Q: The target is a Nif11-like leader peptide family natural product from Polyangium, possibly just one domain of it.

Target sequence: MSKKSVEELIGRALTDVEFRKKLLAAPEATLTAEGYEAGPEVIEAIKSANPDEVNAMAQGLESQMAQRKAAS

Starting antibody Fv: VH: QVQLVQSGAEVKKPGSSVKVSCKASGYMFEIYTLHWVRQAPGQGLEWMGWILPILDITQYNEKFKGRVTITADKSTSTAYMELSSLRSEDTAVYYCARKSKSLDYWGQGTTVTVSS VL: DIQMTQSPSSLSASVGDRVTITCKASQNVKKYVAWYQQKPGKAPKSLISSASTLQSGVPSRFSGSGSGTDFTLTISSLQPEDFATYFCQQHSSLRFTFGQGTKVEIK

Structure prediction before any mutation:
Amino acid sequence: MSKKSVEELIGRALTDVEFRKKLLAAPEATLTAEGYEAGPEVIEAIKSANPDEVNAMAQGLESQMAQRKAAS
Amino acid sequence: QVQLVQSGAEVKKPGSSVKVSCKASGYMFEIYTLHWVRQAPGQGLEWMGWILPILDITQYNEKFKGRVTITADKSTSTAYMELSSLRSEDTAVYYCARKSKSLDYWGQGTTVTVSS
Amino acid sequence: DIQMTQSPSSLSASVGDRVTITCKASQNVKKYVAWYQQKPGKAPKSLISSASTLQSGVPSRFSGSGSGTDFTLTISSLQPEDFATYFCQQHSSLRFTFGQGTKVEIK
């Protein structure tokens, strides 16, 4: 079975609030439990993330997705 | 090792556009936000915007009133900043920078001169 | 937007001096303040993130402190290579803002 992609991981971190909370609190444990194969650089990027910045980014993404849907 | 290499200096006329490139190497380009910051002669640093390449999402400084467009090409690990409707006050050094906890790696800067 | 106000705008100091630069945010930014050093003709260099976390390779004479709205950068014993302009920057919001800069000059 293939491993989940880094794109899916980051997209899910911005769209799934419960996954995001777990990921930011315990990156390695969450990645292992959820079946993500993430190298040291991806783990470092997550650990470098400012939780308030990530939450704001998630809200902005929701708005952009709503705009794209309204335009279609 | 992380490197950000920018395109060369530009001289532009008022009303034209400029597109500056920033080629990244030594890190996973698509998973960090890449920022553009400018500095007018003798002035401080001014944040222009960022892109997160993996999801193609952006945030801009509204001061530029939609004159700025930031894009990325993941296949070449290159970000672009295009500033349109140039004015003399847009004369500055334009930097790209990667963000981790802070803007930890910066390009060498691209001087853009806007003169008639 | 969150405004970052640095004090002083410039200062003169001698090698060996203790230098303190302050930065005040217009609203609570928690610990999310970074500090940068810039020498003439060069790109800024990251010194500190999250108020007090020293960037790898930065000398231990640099330290940062603060939370909320009031932040400081301290150079415990100024060296010749430390004469530069220093900027604070908030990274609490998606819309980043810099202080106006503090120029540290040789006395």

How does this design sit?

A: All structures and binding effects here are computed predictions, not experimental findings. H: and L: mark the binder's heavy and light chains, numbered sequentially along each, and unprefixed residues are the target's.

The target surface is mostly helical. H:M28, H:I31 and H:Y32 gather around E41, V42 and A45, while H:I54 and H:L55 cover the stretch from V6 to L14. H:W50 and L:L94 meet M57. H:K99 and L:K30 form salt bridges with E53 and D52, and L:Y32 and L:H91 hydrogen-bond to N50.

Q: What do H:Y32I and L:Y32W, in the first CDR of each chain, do together?

A: The pair is predicted to be tolerated, with no clear change. H:Y32 lay against E41 and A45, whereas isoleucine only grazes A45. The tryptophan keeps contact with N50, reaches P51 and hydrogen-bonds to D52 instead of N50. Gains and losses may cancel, and the starting design remains the current lead.

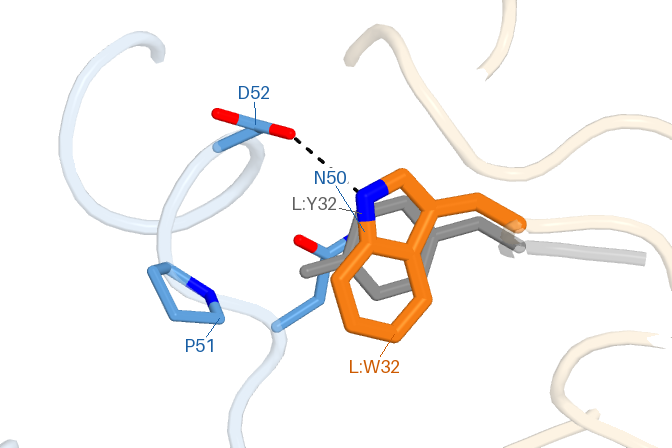
L:Y32W beside N50, P51 and D52, with the old side chain gray, the new one orange and target residues blue. Throughout, dashed lines are the polar contacts of just the one model drawn; some don't hold up in repeat predictions, and the text doesn't count them.

Q: What about L:L94I in CDR-L3?

A: This replacement is predicted to be severely damaging. Leucine rested against E53, A56 and M57, but the variant cannot be placed reliably on the target. Isoleucine branches nearer the backbone, which may crowd this spot, though there are no dependable new contacts to judge from.

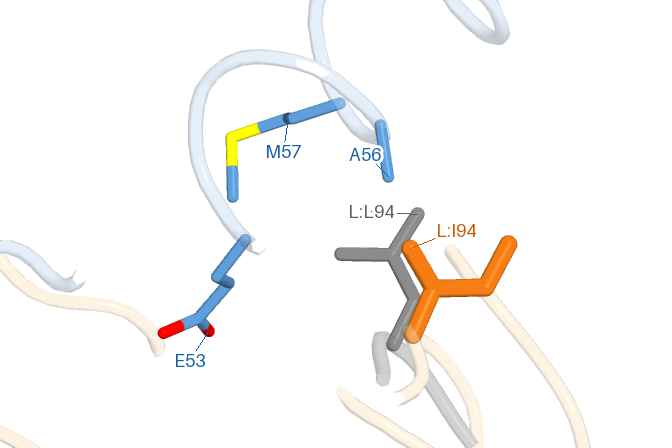
L:L94I laid onto the earlier design's pose, near E53, A56 and M57.

Q: And H:I57F in CDR-H2 with L:S92L in CDR-L3?

A: Together they are predicted to be advantageous, and this design becomes the current lead. H:I57 only brushed the target, while phenylalanine lies against M57, G60, L61 and Q64. Glycine's lack of a side chain plausibly leaves room for a flat ring. L:L92 also meets D52 more fully than serine did. Neither replacement can be credited alone.

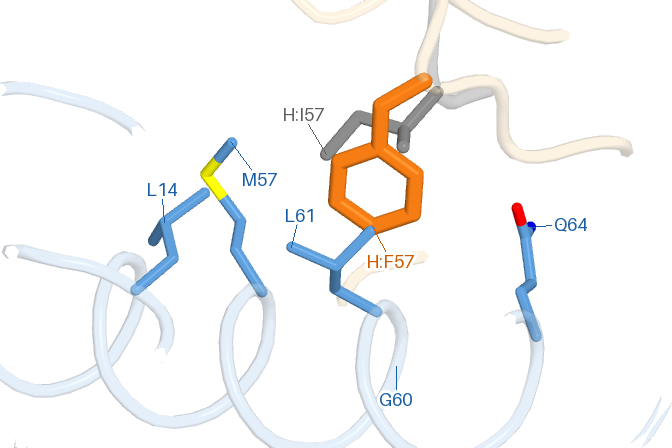
H:I57F with L14, M57, G60, L61 and Q64.

Q: How does H:I54L in CDR-H2 fare?

A: It is predicted to be damaging. Isoleucine covered V6, E7 and I10. Leucine lets go of V6, and neighbouring H:L55 loses I10 and G11. The two are similarly hydrophobic, so shape probably makes the difference.

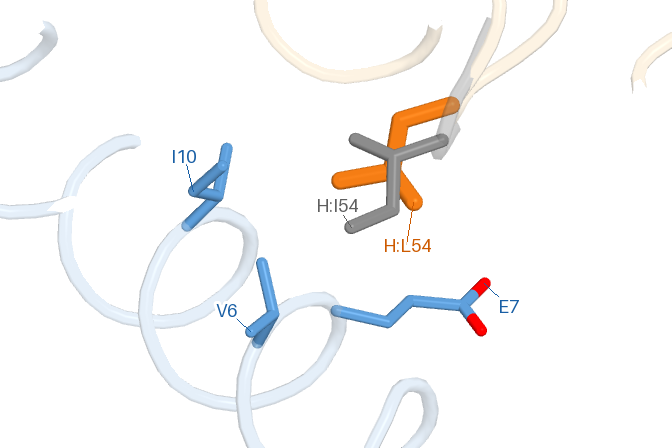
H:I54L against V6, E7 and I10.

Q: Suppose H:Y32V in CDR-H1 is combined with H:L55T in CDR-H2?

A: That design is predicted to be strongly damaging. Tyrosine touched A45 and leucine touched I10 and G11, but neither shorter side chain keeps a lasting contact. Losing nonpolar cover in both places is a likely cause, although the blame cannot be divided.

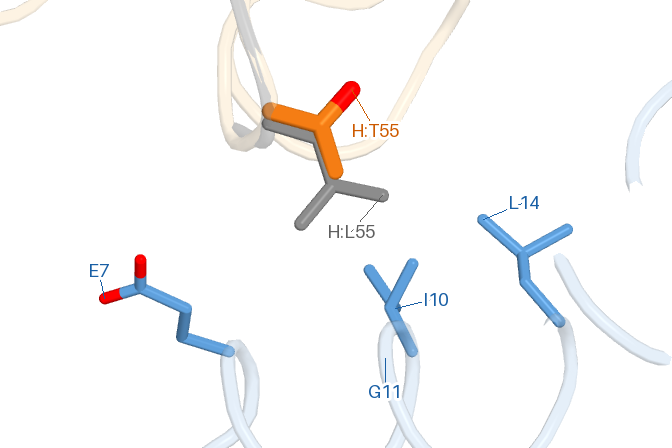
H:L55T near E7, I10, G11 and L14.

Q: What happens with H:L55I?

A: The replacement is predicted to be tolerated, leaving the current lead in place. The side chain trades I10 and G11 for L61, and H:M28 picks up V6. Finding another hydrophobic partner may offset the loss.

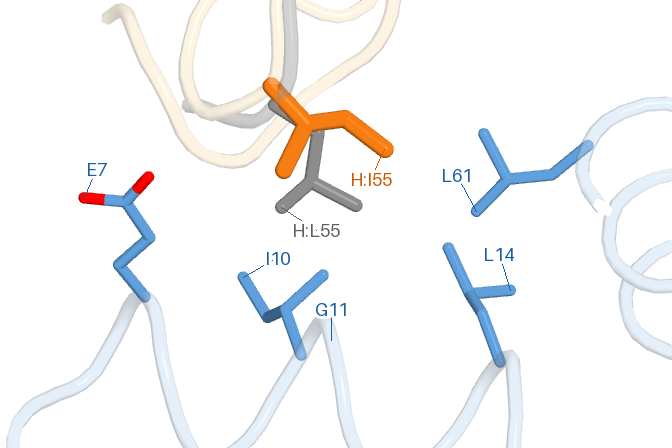
H:L55I among E7, I10, G11, L14 and L61.

Q: And H:S100T in CDR-H3?

A: It too is predicted to be tolerated, with no real gain, and is not kept. Serine and threonine both just skim S48, so the extra methyl group seems to find little to do.

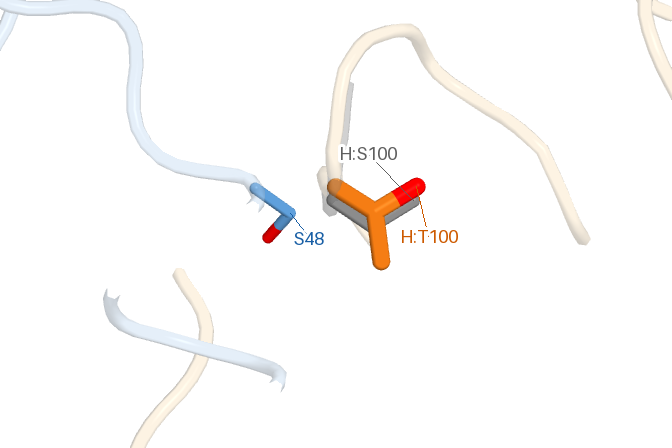
H:S100T beside S48.

Q: What does L:L92W do in CDR-L3?

A: Tryptophan here is predicted to be damaging. It meets D52 as leucine did, but L:K30 no longer nestles against that aspartate. The bulky ring may intrude on the lysine without earning a new partner.

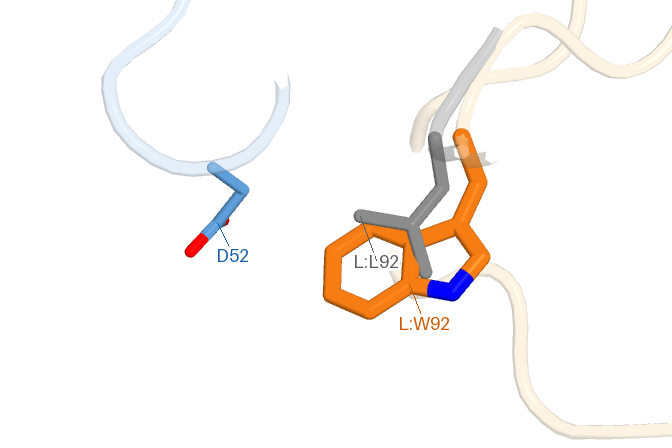
L:L92W next to D52.

Q: How about L:F96E, in the same loop?

A: This one is predicted to be damaging. Phenylalanine lightly touched E53, and glutamate puts a negative charge close to that acidic residue. Repulsion is the natural inference.

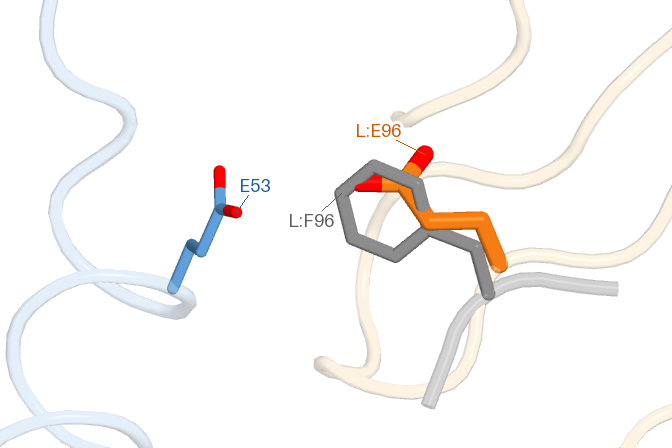
L:F96E near E53.

Q: What comes of L:S93N, also in CDR-L3?

A: It is predicted to be advantageous and joins the current lead. Serine had no persistent contact, and asparagine only grazes E53. Nearby, L:H91 regains a backbone hydrogen bond to N50 and L:L94 returns to E53, while the hydrogen bonds from L:Y32 to D52 and L:H91 to E53 disappear. The benefit may come from how the loop settles, but the contacts leave that open.

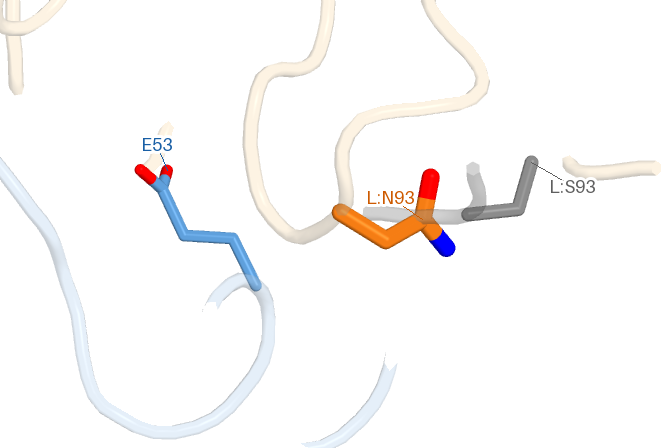
L:S93N beside E53.

Q: On that background, what does L:L92F do?

A: The ring is predicted to be damaging. Leucine lies against D52 while its backbone hydrogen-bonds to the backbone of E53. Phenylalanine keeps the contact but loses the bond. As with tryptophan, aromatic bulk appears to disturb the local fit.

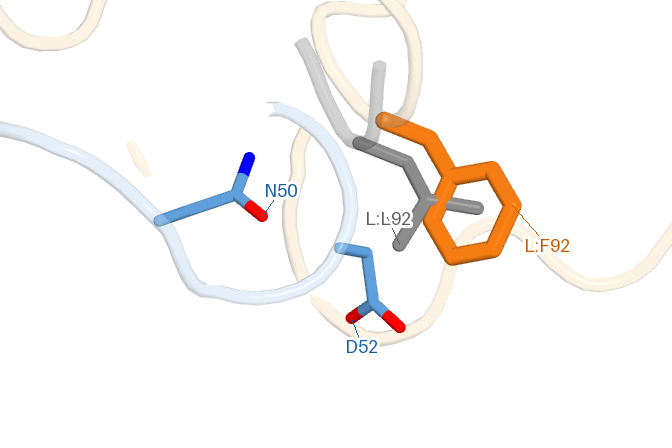
L:L92F with N50 and D52.

Q: What if H:S100T is paired with L:N93H?

A: The combination is predicted to be tolerated, with little net change, so the current lead stands. Threonine again skims S48, and histidine gives up asparagine's light touch on E53. The surrounding hydrogen bonds revert to roughly their pattern with L:S93, yet without a clear penalty, so that pattern alone cannot explain asparagine's benefit.

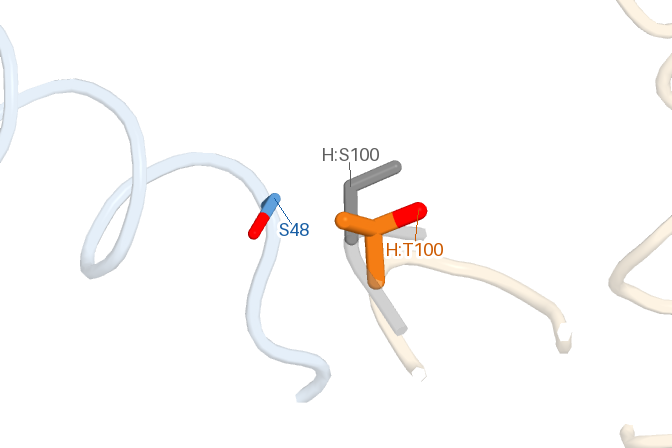
H:S100T close to S48.

Q: What is the effect of H:F57K in CDR-H2?

A: Lysine is predicted to be very damaging. Of the ring's partners M57, G60, L61 and Q64, it retains only L61. A flexible, charged chain seems a poor substitute on this largely nonpolar patch, which has no acidic residue to pair with it.

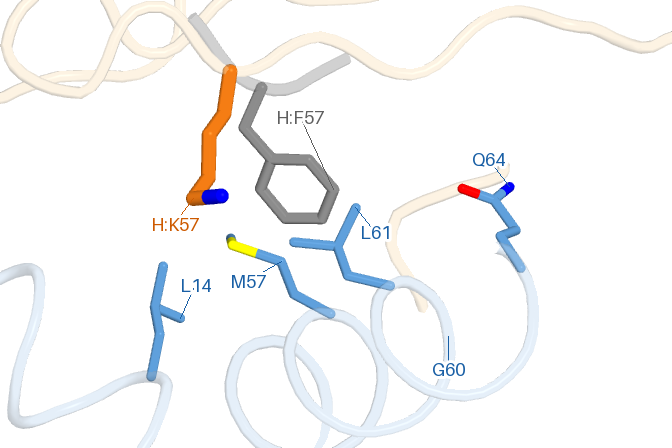
H:F57K amid L14, M57, G60, L61 and Q64.

Q: And H:L55I together with L:L92Y?

A: This design is predicted to be heavily damaging. H:I55 leaves I10 and only brushes L14 and L61. L:Y92 stays against D52 but loses the backbone bond to E53. Since H:L55I was tolerated earlier and other rings at L:92 were not, tyrosine is the likelier culprit, though the two may compound each other.

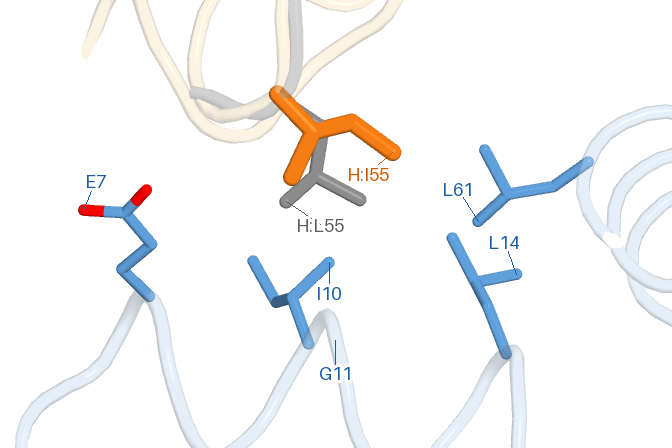
H:L55I relative to E7, I10, G11, L14 and L61.

Q: What about L:L94A in CDR-L3?

A: Alanine is predicted to be advantageous, and the current lead takes it on. Leucine pressed against E53 and M57, whereas alanine only grazes them and A56. Elsewhere, H:F57 gains L14, the backbone of H:T58 hydrogen-bonds to Q64, and L:Y32 settles against D52. Removing bulk may let the surfaces seat better, which would also fit the poor result with isoleucine.

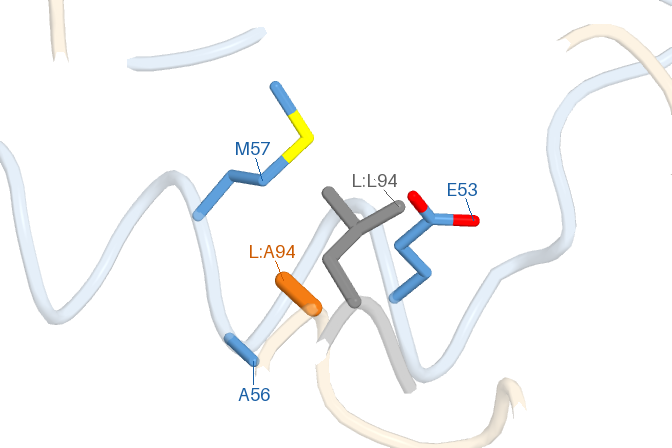
L:L94A facing E53, A56 and M57.

Q: Which design is best overall?

A: The one carrying H:I57F, L:S92L, L:S93N and L:L94A. It is predicted to bind far better than the start, and its interface is modelled with confidence.

Final sequences: VH: QVQLVQSGAEVKKPGSSVKVSCKASGYMFEIYTLHWVRQAPGQGLEWMGWILPILDFTQYNEKFKGRVTITADKSTSTAYMELSSLRSEDTAVYYCARKSKSLDYWGQGTTVTVSS VL: DIQMTQSPSSLSASVGDRVTITCKASQNVKKYVAWYQQKPGKAPKSLISSASTLQSGVPSRFSGSGSGTDFTLTISSLQPEDFATYFCQQHLNARFTFGQGTKVEIK

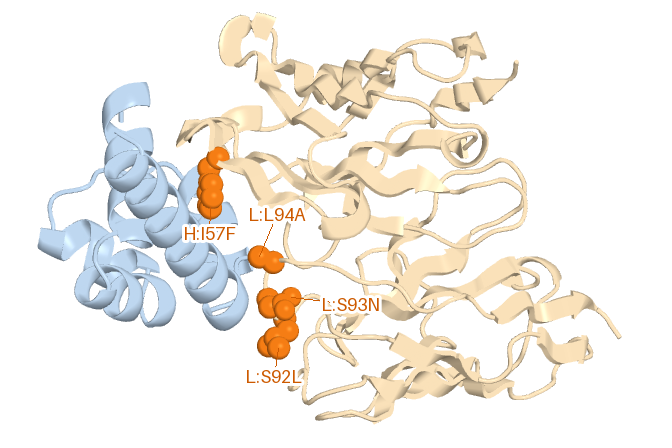
The whole final complex, with the target pale blue, the binder pale orange and side chains that differ from the start as orange spheres.

Q: What does this target want from a binder?

A: The predictions favor hydrophobic cover from the heavy chain. Phenylalanine at H:57 spans L14, M57, G60, L61 and Q64, with H:W50 also on M57. Isoleucine at H:54 fits V6, E7 and I10, and a sizeable aliphatic residue at H:55 sits alongside. H:M28, H:I31 and H:Y32 cover the area around V42 and A45.

The polar side is modelled with complementary charges: L:K30 for D52, H:K99 for E53 and H:E30 for K3, though none was varied. CDR-L3 adds backbone hydrogen bonds to N50 and E53, and does best with leucine at L:92, asparagine at L:93 and a small alanine at L:94.

The predictions disfavor aromatic rings at L:92, isoleucine at L:94, an acid at L:96, lysine at H:57, leucine at H:54, and shortening H:32 and H:55 together.